User: A phenylalanine, one of an adjacent pair on a helix, marks this site on the oxygen regulatory protein NreC from Planctomycetota.
The target sequence, possibly a single domain, is MSSIPKSVVLVDNHPVVVDSLTNRLNASGDFNVVASVSNSDKAFFDIMERVPDIVVMEMELPGRGATAVAEQVLQRLPATKIVVFTSYDADIYLDFALKVGVSGYILKTEPLDVLVEGLKSVCTGEKVYSASILDRLDFDPDQGEYFVKTHSYLSTLTLRQLQVLRHLVRGESVKEVAKTMTLSERAIESHKYRIMQKLGIHDRVELARFAIREGLMPA
The starting minibinder is MSLPEIFLITLDALLSDDDDDDDESEEEKVKYLLKVLVEYEPEKAGDDKAKYYYEYDGGDLKKYEVK

Here is the predicted structure of the unmutated complex.
Amino acid sequence: MSSIPKSVVLVDNHPVVVDSLTNRLNASGDFNVVASVSNSDKAFFDIMERVPDIVVMEMELPGRGATAVAEQVLQRLPATKIVVFTSYDADIYLDFALKVGVSGYILKTEPLDVLVEGLKSVCTGEKVYSASILDRLDFDPDQGEYFVKTHSYLSTLTLRQLQVLRHLVRGESVKEVAKTMTLSERAIESHKYRIMQKLGIHDRVELARFAIREGLMPA
Amino acid sequence: MSLPEIFLITLDALLSDDDDDDDESEEEKVKYLLKVLVEYEPEKAGDDKAKYYYEYDGGDLKKYEVK
Repeated sequence: MSSIPKSVVLVDNHPVVVDSLTNRLNASGDFNVVASVSNSDKAFFDIMERVPDIVVMEMELPGRGATAVAEQVLQRLPATKIVVFTSYDADIYLDFALKVGVSGYILKTEPLDVLVEGLKSVCTGEKVYSASILDRLDFDPDQGEYFVKTHSYLSTLTLRQLQVLRHLVRGESVKEVAKTMTLSERAIESHKYRIMQKLGIHDRVELARFAIREGLMPA
Repeated sequence: MSLPEIFLITLDALLSDDDDDDDESEEEKVKYLLKVLVEYEPEKAGDDKAKYYYEYDGGDLKKYEVK
């Protein structure tokens, strides 16, 4: 029973992270990485076919989005646990992760051992968070849920819109963003338009200033 | 679960996503997922060249052998 390793699917587009985590987990004796994928839509095929015990995933990935993957996996595979392992800590990511019911949110600034020990805790039914993430959450004892203490001004954006916004503020063209996110240029233009309307922003200078103010890019 | 079933589930999720306000048509989403499926199947099997293609008819995904 406890001698059977838990199956893990890794979803991350950084090969060094995938290689390091795969080696560390496979060496642990507690986990077995059965697949690693860099695209959210391919990951969904892999996860649904393999029915892993654990999915370790990034919040931003190539493909049509982590939102559909995480929601559908948790709805359809109730025994599967999702743990976010990410460089991204903006409140909108935390709000999304809490909404869909992930079992953990660990930052890539942590040593890999923090993730591995966190996964062991997740297997016993616990939820795990990096300390800096947990500091931004409150616990509702009536609901038994964590929630973000303060809401981001970005809370009206979807995760796909946030991804588009981040690419735009880095100066990527619509064509470049479409290629990276595997969406049509028309879809990216539609997202850009709706982002601008939701934020009340009308030109690129305003967009850059907003992005710096909200922590989407360094000043 | 079979790849056709997974394809249909994924497509339904893309078409039903209430938080997704992009303007892509069903045809564009189908075309994309067919590409993902074709790429996934050879990658999983280690096959560099797919011997099959797929068509979606609005309700079912059909697999055809390349001859």
How do they fit together?

Advisor: All structures and outcomes here come from computer prediction, and none is a laboratory measurement. The binder's first and second helices gather around the target's F44 and F45, which are flanked by D41, K42 and E49. The acidic loop between those helices reaches the target's R64, R160 and R194.

User: What do T10Y, A13Y and K31E do to the binder?

Advisor: Predicted binding is much stronger, and this mutant becomes the parent sequence. In the first helix, T10 touches only the target's F44, whereas Y10 also reaches F45 and A68 and hydrogen-bonds to D41 and the G65 backbone. Y13 keeps alanine's contact with the target's Q72 and adds T67, A68 and a hydrogen bond to E71. Position 31 makes no lasting contact. The tyrosines plausibly help by covering more surface, though their shares cannot be separated.

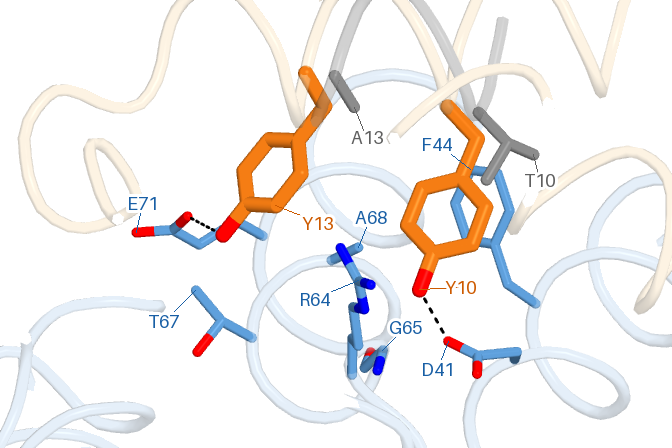
T10Y and A13Y near the target's D41, F44 and E71, with old side chains gray, new ones orange and target residues blue. The close-ups each come from a single predicted structure, whose polar contacts are dashed; only those that persist from model to model count as bonds in the text.

User: What about L3I, D21E, Y32F and L37D?

Advisor: The predicted loss is large, with no reliable placement of the binder. In the parent sequence, L3 rests against the target's E49, D21 pairs with R194, Y32 hydrogen-bonds to D41 and L37 lies on F45. Removing the tyrosine hydroxyl or putting a charge against that phenylalanine could each be costly.

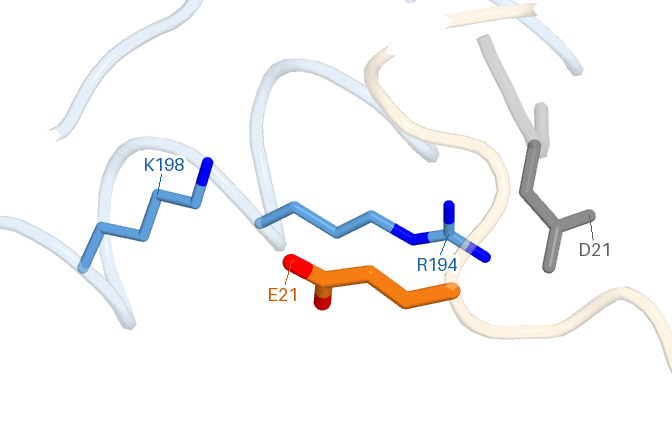
D21E, overlaid on the earlier pose, near the target's R194 and K198.

User: And L3V, Y10E, E24D and E28D?

Advisor: This is expected to be a far weaker binder, and its position is uncertain. Y10E trades a ring for a negative charge beside the target's acidic D41, which may repel it. The shorter acids at 24 and 28 might also miss their salt bridges to the target's R64 and R186.

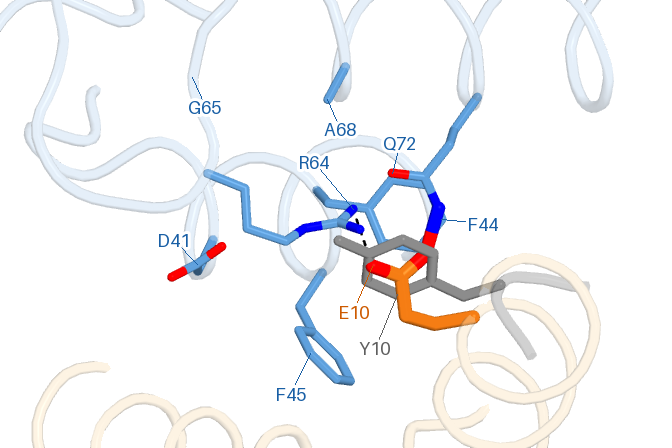
Y10E beside the target's D41, F44 and F45.

User: How does L3H, E24F, E28K and Y32F compare?

Advisor: The combination is computed to be highly unfavorable, and no dependable complex emerges. It removes the acids that pair with the target's R64 and R186, along with the hydroxyl that bonds to D41. The binder's new lysine could also repel R186.

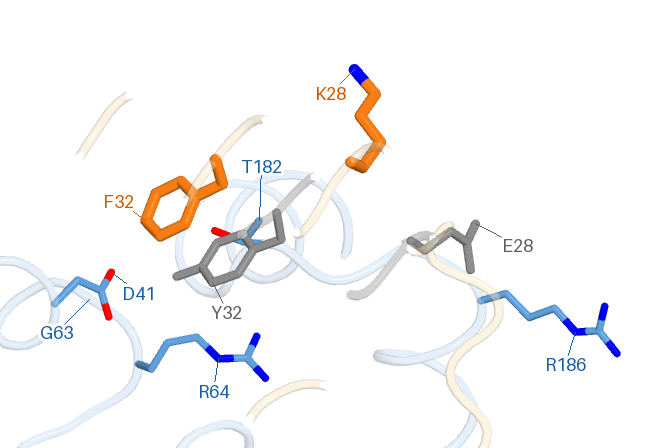
Y32F and E28K near the target's D41, R64 and R186.

User: What happens with Y10I, D19G and D20R?

Advisor: Predicted binding is far weaker, leaving the arrangement unresolved. Isoleucine stays hydrophobic but cannot supply the hydrogen bonds of Y10. In the loop, D19 normally touches the target's T158 and D20 pairs with R160, so the charge reversal may turn attraction into repulsion.

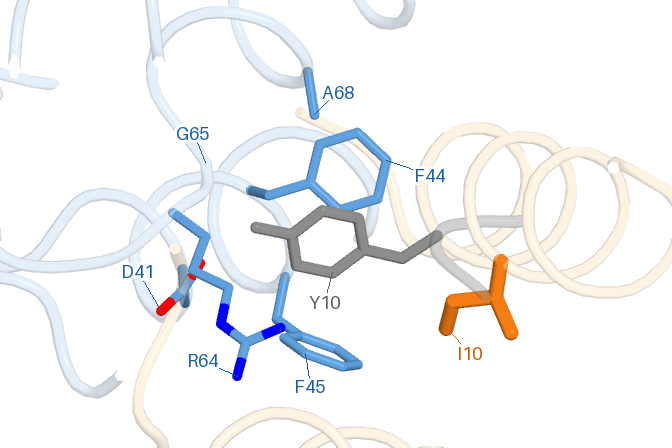
Y10I, superimposed on the earlier pose, beside the target's D41, F44 and F45.

User: Next, L3F, I9W and K29E?

Advisor: The predicted effect is strongly negative, with no trustworthy fit. In the parent sequence, I9 sits against the target's F44 and R76, L3 meets E49, and K29 only grazes R64. The larger rings may crowd the first helix's contact face.

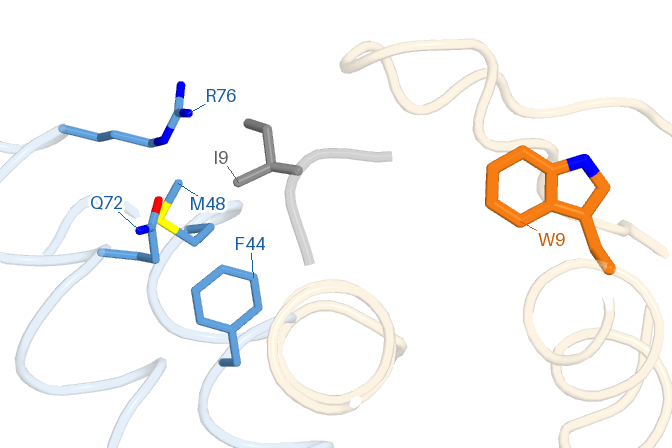
I9W, placed on the earlier pose, near the target's F44, M48 and R76.

User: What of F7V, Y10K, D19V and E39W?

Advisor: These bring a large predicted loss, and the binder finds no settled position. The rings of F7 and Y10, which cover the target's phenylalanines, are gone, as is the acid that pairs with its K42. Lysine at 10 could in principle pair with the target's D41, but nothing here shows it doing so.

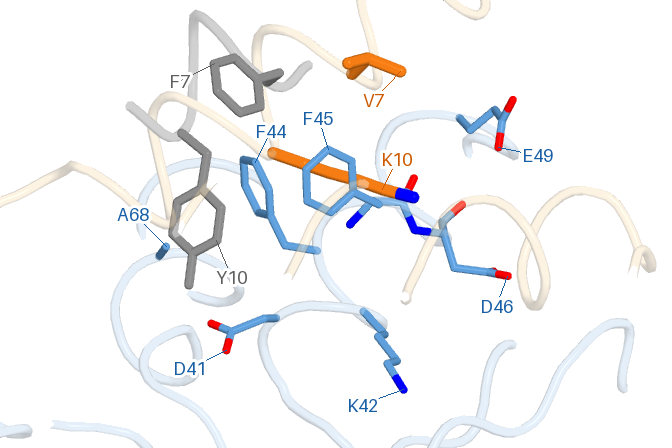
Y10K and F7V, overlaid on the earlier pose, near the target's D41, F44 and F45.

User: How about I6L, D18L, D19R and E28D?

Advisor: Predicted binding is much weaker, without a credible docked structure. The binder's I6 nestles among the target's F44, F45, M48 and E49, where even leucine's different branching may matter. D18 has no stable partner, but the loop also becomes less negative beside a basic surface, and the shortened residue 28 may miss the target's R186.

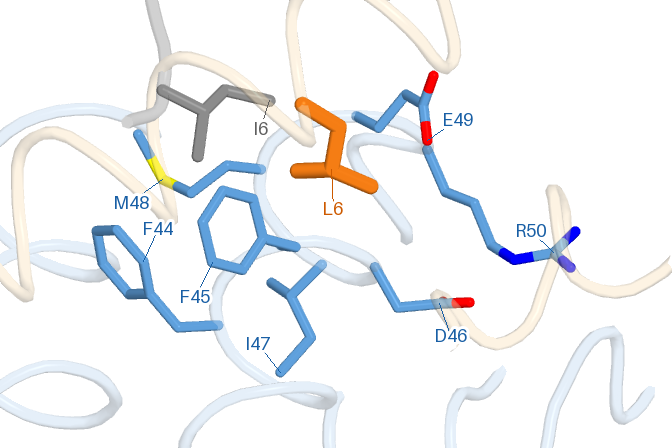
I6L, set on the earlier pose, among the target's F44, F45, M48 and E49.

User: And D23W, E28H and L37N?

Advisor: They are computed to be very unfavorable, and the binding geometry is unclear. In the parent sequence, both D23 and E28 engage the target's R186, through a backbone hydrogen bond and a salt bridge respectively. Losing these acids may loosen that region, while asparagine is probably a poorer partner than leucine for the target's F45.

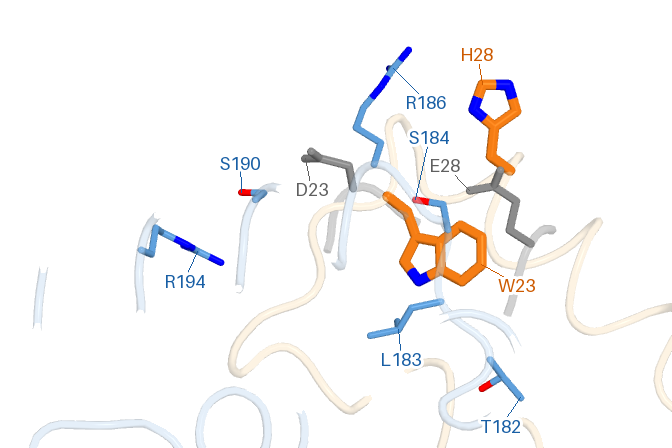
D23W and E28H near the target's L183, R186 and R194.

User: What do Y13W, E24A and Y32F give?

Advisor: Predicted binding is weaker. W13 gains contact with the target's F44, R64 and V69 but loses the hydrogen bond to E71. A24 gives up the salt bridge to R64, and F32 still touches D41 but cannot hydrogen-bond to it. The binder's Y10 also loses the target's G65 and A68. The added packing apparently does not make up for these losses.

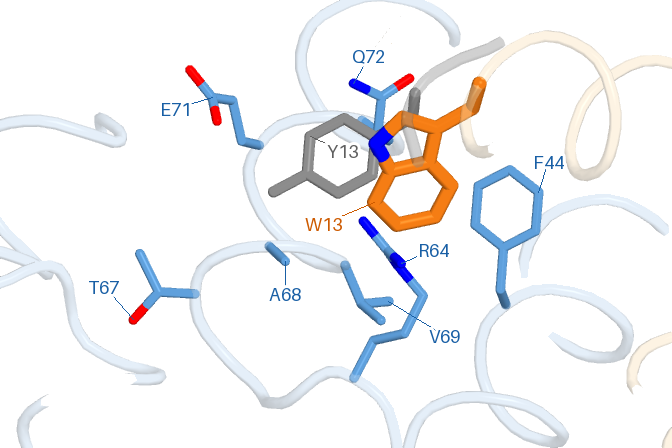
Y13W near the target's F44, A68, E71 and Q72.

User: What about F7Q, D19E and E24D?

Advisor: A much weaker binder is expected, with no convincing placement. The loop changes preserve charge but alter reach near the target's T158 and R64. F7Q replaces a ring lying on the target's F45 with a polar amide, a plausible cause that this mutant does not isolate.

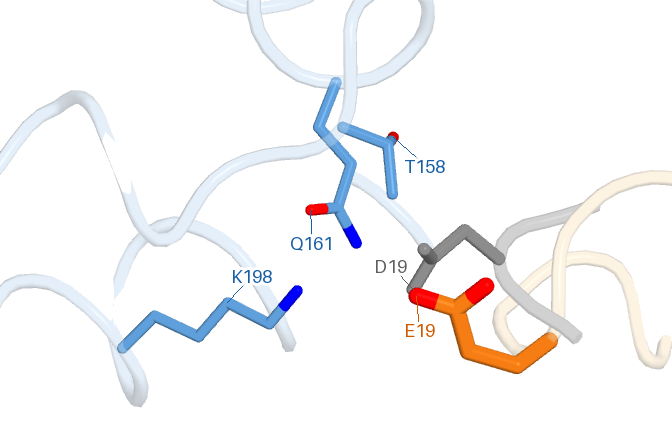
D19E near the target's T158, Q161 and K198.

User: How do L14W, D18P, E24L and P42I fare?

Advisor: There is a predicted gain, so this becomes the parent sequence. W14 lies against the target's R64, where leucine made no lasting contact, and a broad aromatic ring suits arginine's flat charged group. L24 only brushes the target's L183 and loses the R64 salt bridge, but the binder's D17 now forms one. Its D21 also gains a hydrogen bond to the target's H191, while Y10 loses the one to G65. Binder positions 18 and 42 have no steady contacts. The improvement may come from both the tryptophan and the rearranged loop contacts.

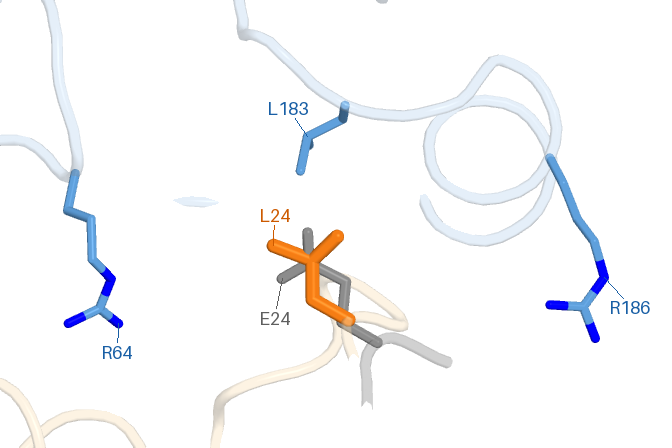
E24L near the target's R64, L183 and R186.

User: From there, what about F7H, Y10S and W14F?

Advisor: The predicted effect is sharply negative, and the complex cannot be modelled with confidence. Histidine is a more polar neighbor for the target's F45, and phenylalanine offers R64 less surface. Serine keeps a hydroxyl at 10 but probably lacks the reach to bond to the target's D41 while covering F44.

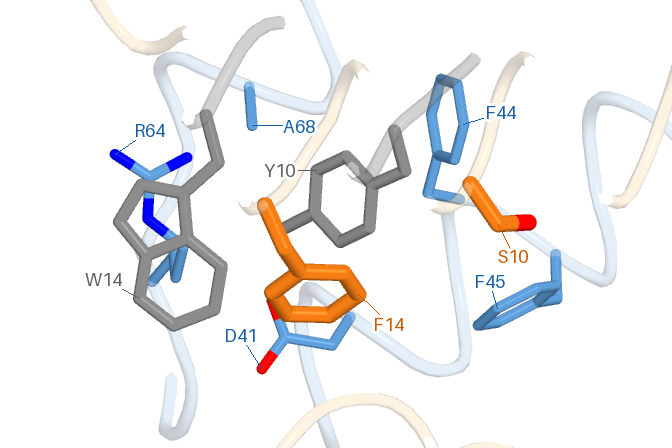
Y10S and W14F, overlaid on the earlier pose, near the target's D41, F44 and R64.

User: And I6W, Y10L and V36H?

Advisor: A large loss is predicted, with the binder's placement in doubt. I6 and V36 both fit against the target's F45, with V36 also touching D41 and K42, so bulkier rings may not be accommodated. Leucine at 10 also cannot hydrogen-bond to the target's D41.

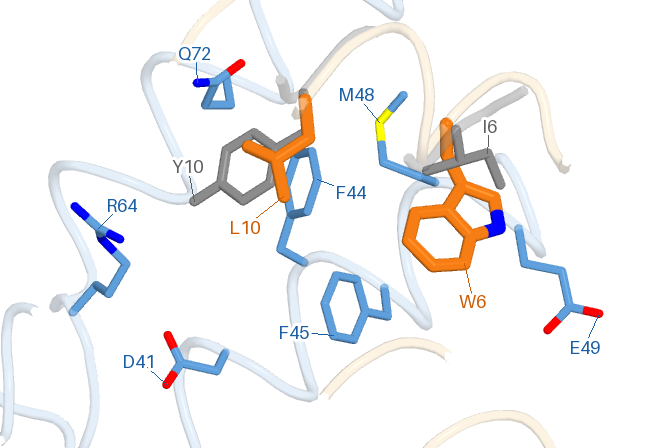
I6W and Y10L near the target's D41, F44, F45 and M48.

User: What follows from D21N, D22A, L24F and E43V?

Advisor: Predicted binding is far weaker, and no reliable structure results. In the parent sequence, D21 pairs with the target's R194 and D22 with R160, and both hydrogen-bond to H191. E43 pairs with the target's K42, while L24 contributes little contact. Neutralizing those acids probably strips away useful charge pairing.

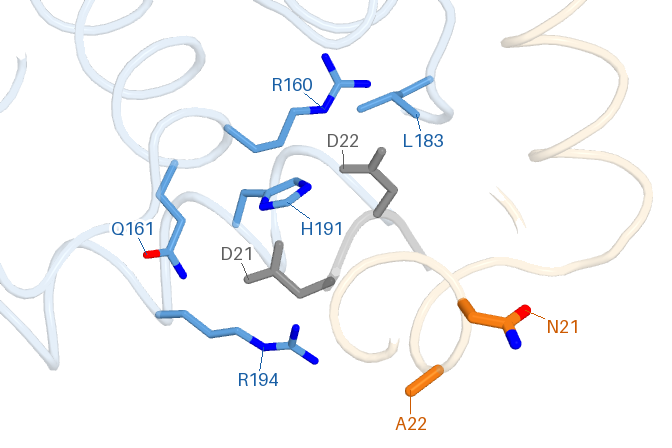
D21N and D22A, superimposed on the earlier pose, near the target's R160, H191 and R194.

User: How about I9M, E39V and E43K?

Advisor: This mutant is computed to be strongly unfavorable. M9 touches more than isoleucine does, adding the target's F44 and M48 to R76. However, V39 and K43 both lose their salt bridges to the target's K42, and K43 merely skims its S36 and V37. The binder's Y40 also loses a hydrogen bond to the target's D46. The missing charge pairs likely outweigh the extra packing.

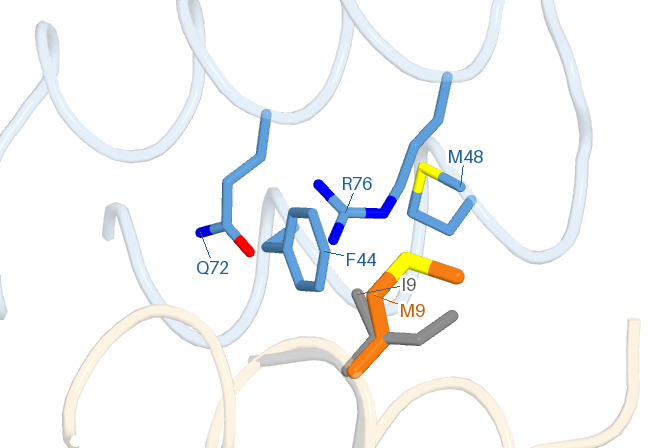
I9M near the target's F44, M48 and R76.

User: What do S2T, Y13A and L34I do?

Advisor: Predicted binding is stronger, and all the changes carry forward. Binder positions 2 and 34 make no steady contact before or after. A13 keeps the target's Q72 but gives up A68 and the E71 hydrogen bond. Meanwhile, the binder's Y10 gains contact with R64, and its Y40 loses the bond to D46. The contacts do not readily explain the gain, but tyrosine at 13 appears dispensable.

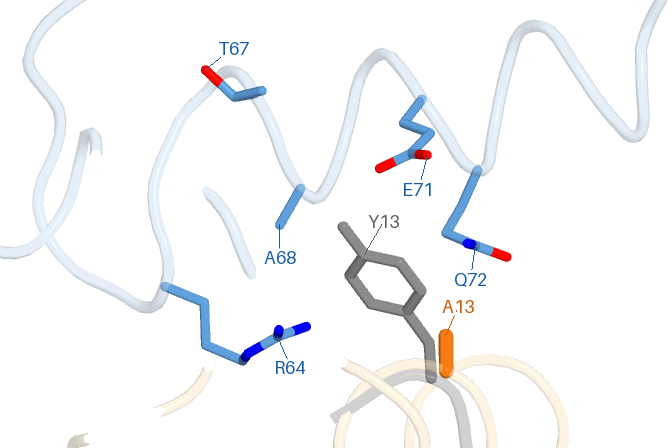
Y13A near the target's A68, E71 and Q72.

User: Which design is best overall?

Advisor: That last mutant is, with a confidently modelled interface and much stronger predicted binding than the start. It carries S2T, T10Y, L14W, D18P, E24L, K31E, L34I and P42I.
Its sequence is MTLPEIFLIYLDAWLSDPDDDDDLSEEEKVEYLIKVLVEYEIEKAGDDKAKYYYEYDGGDLKKYEVK

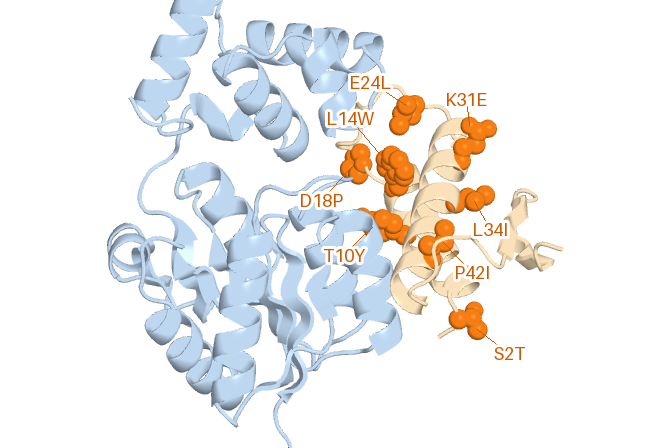
The final complex, with the target pale blue, the binder pale orange and side chains that differ from the start shown as orange spheres.

User: So what does this target want from a binder?

Advisor: The predictions favor a fitted hydrophobic face over the target's F44 and F45, built from the binder's L3, I6, F7, I9, V36, L37 and Y40. They favor tyrosines at 10 and 32, which combine packing with hydrogen bonds to the target's D41, and tryptophan at 14 against R64. Alanine suffices at 13.

Around that core, the predictions favor complementary charges. The binder's D17, D21, D22 and D23 meet the target's R64, R194, R160 and R186 respectively. Its E39 and E43 meet K42, and its K44 meets E49.

They disfavor replacing Y10, putting polar groups against the target's F45, crowding positions 6, 9 or 36 with large rings, and removing the acids that face K42, R160 and R194. Because every mutant combines several changes, these preferences are inferences, and none is established for a single position alone.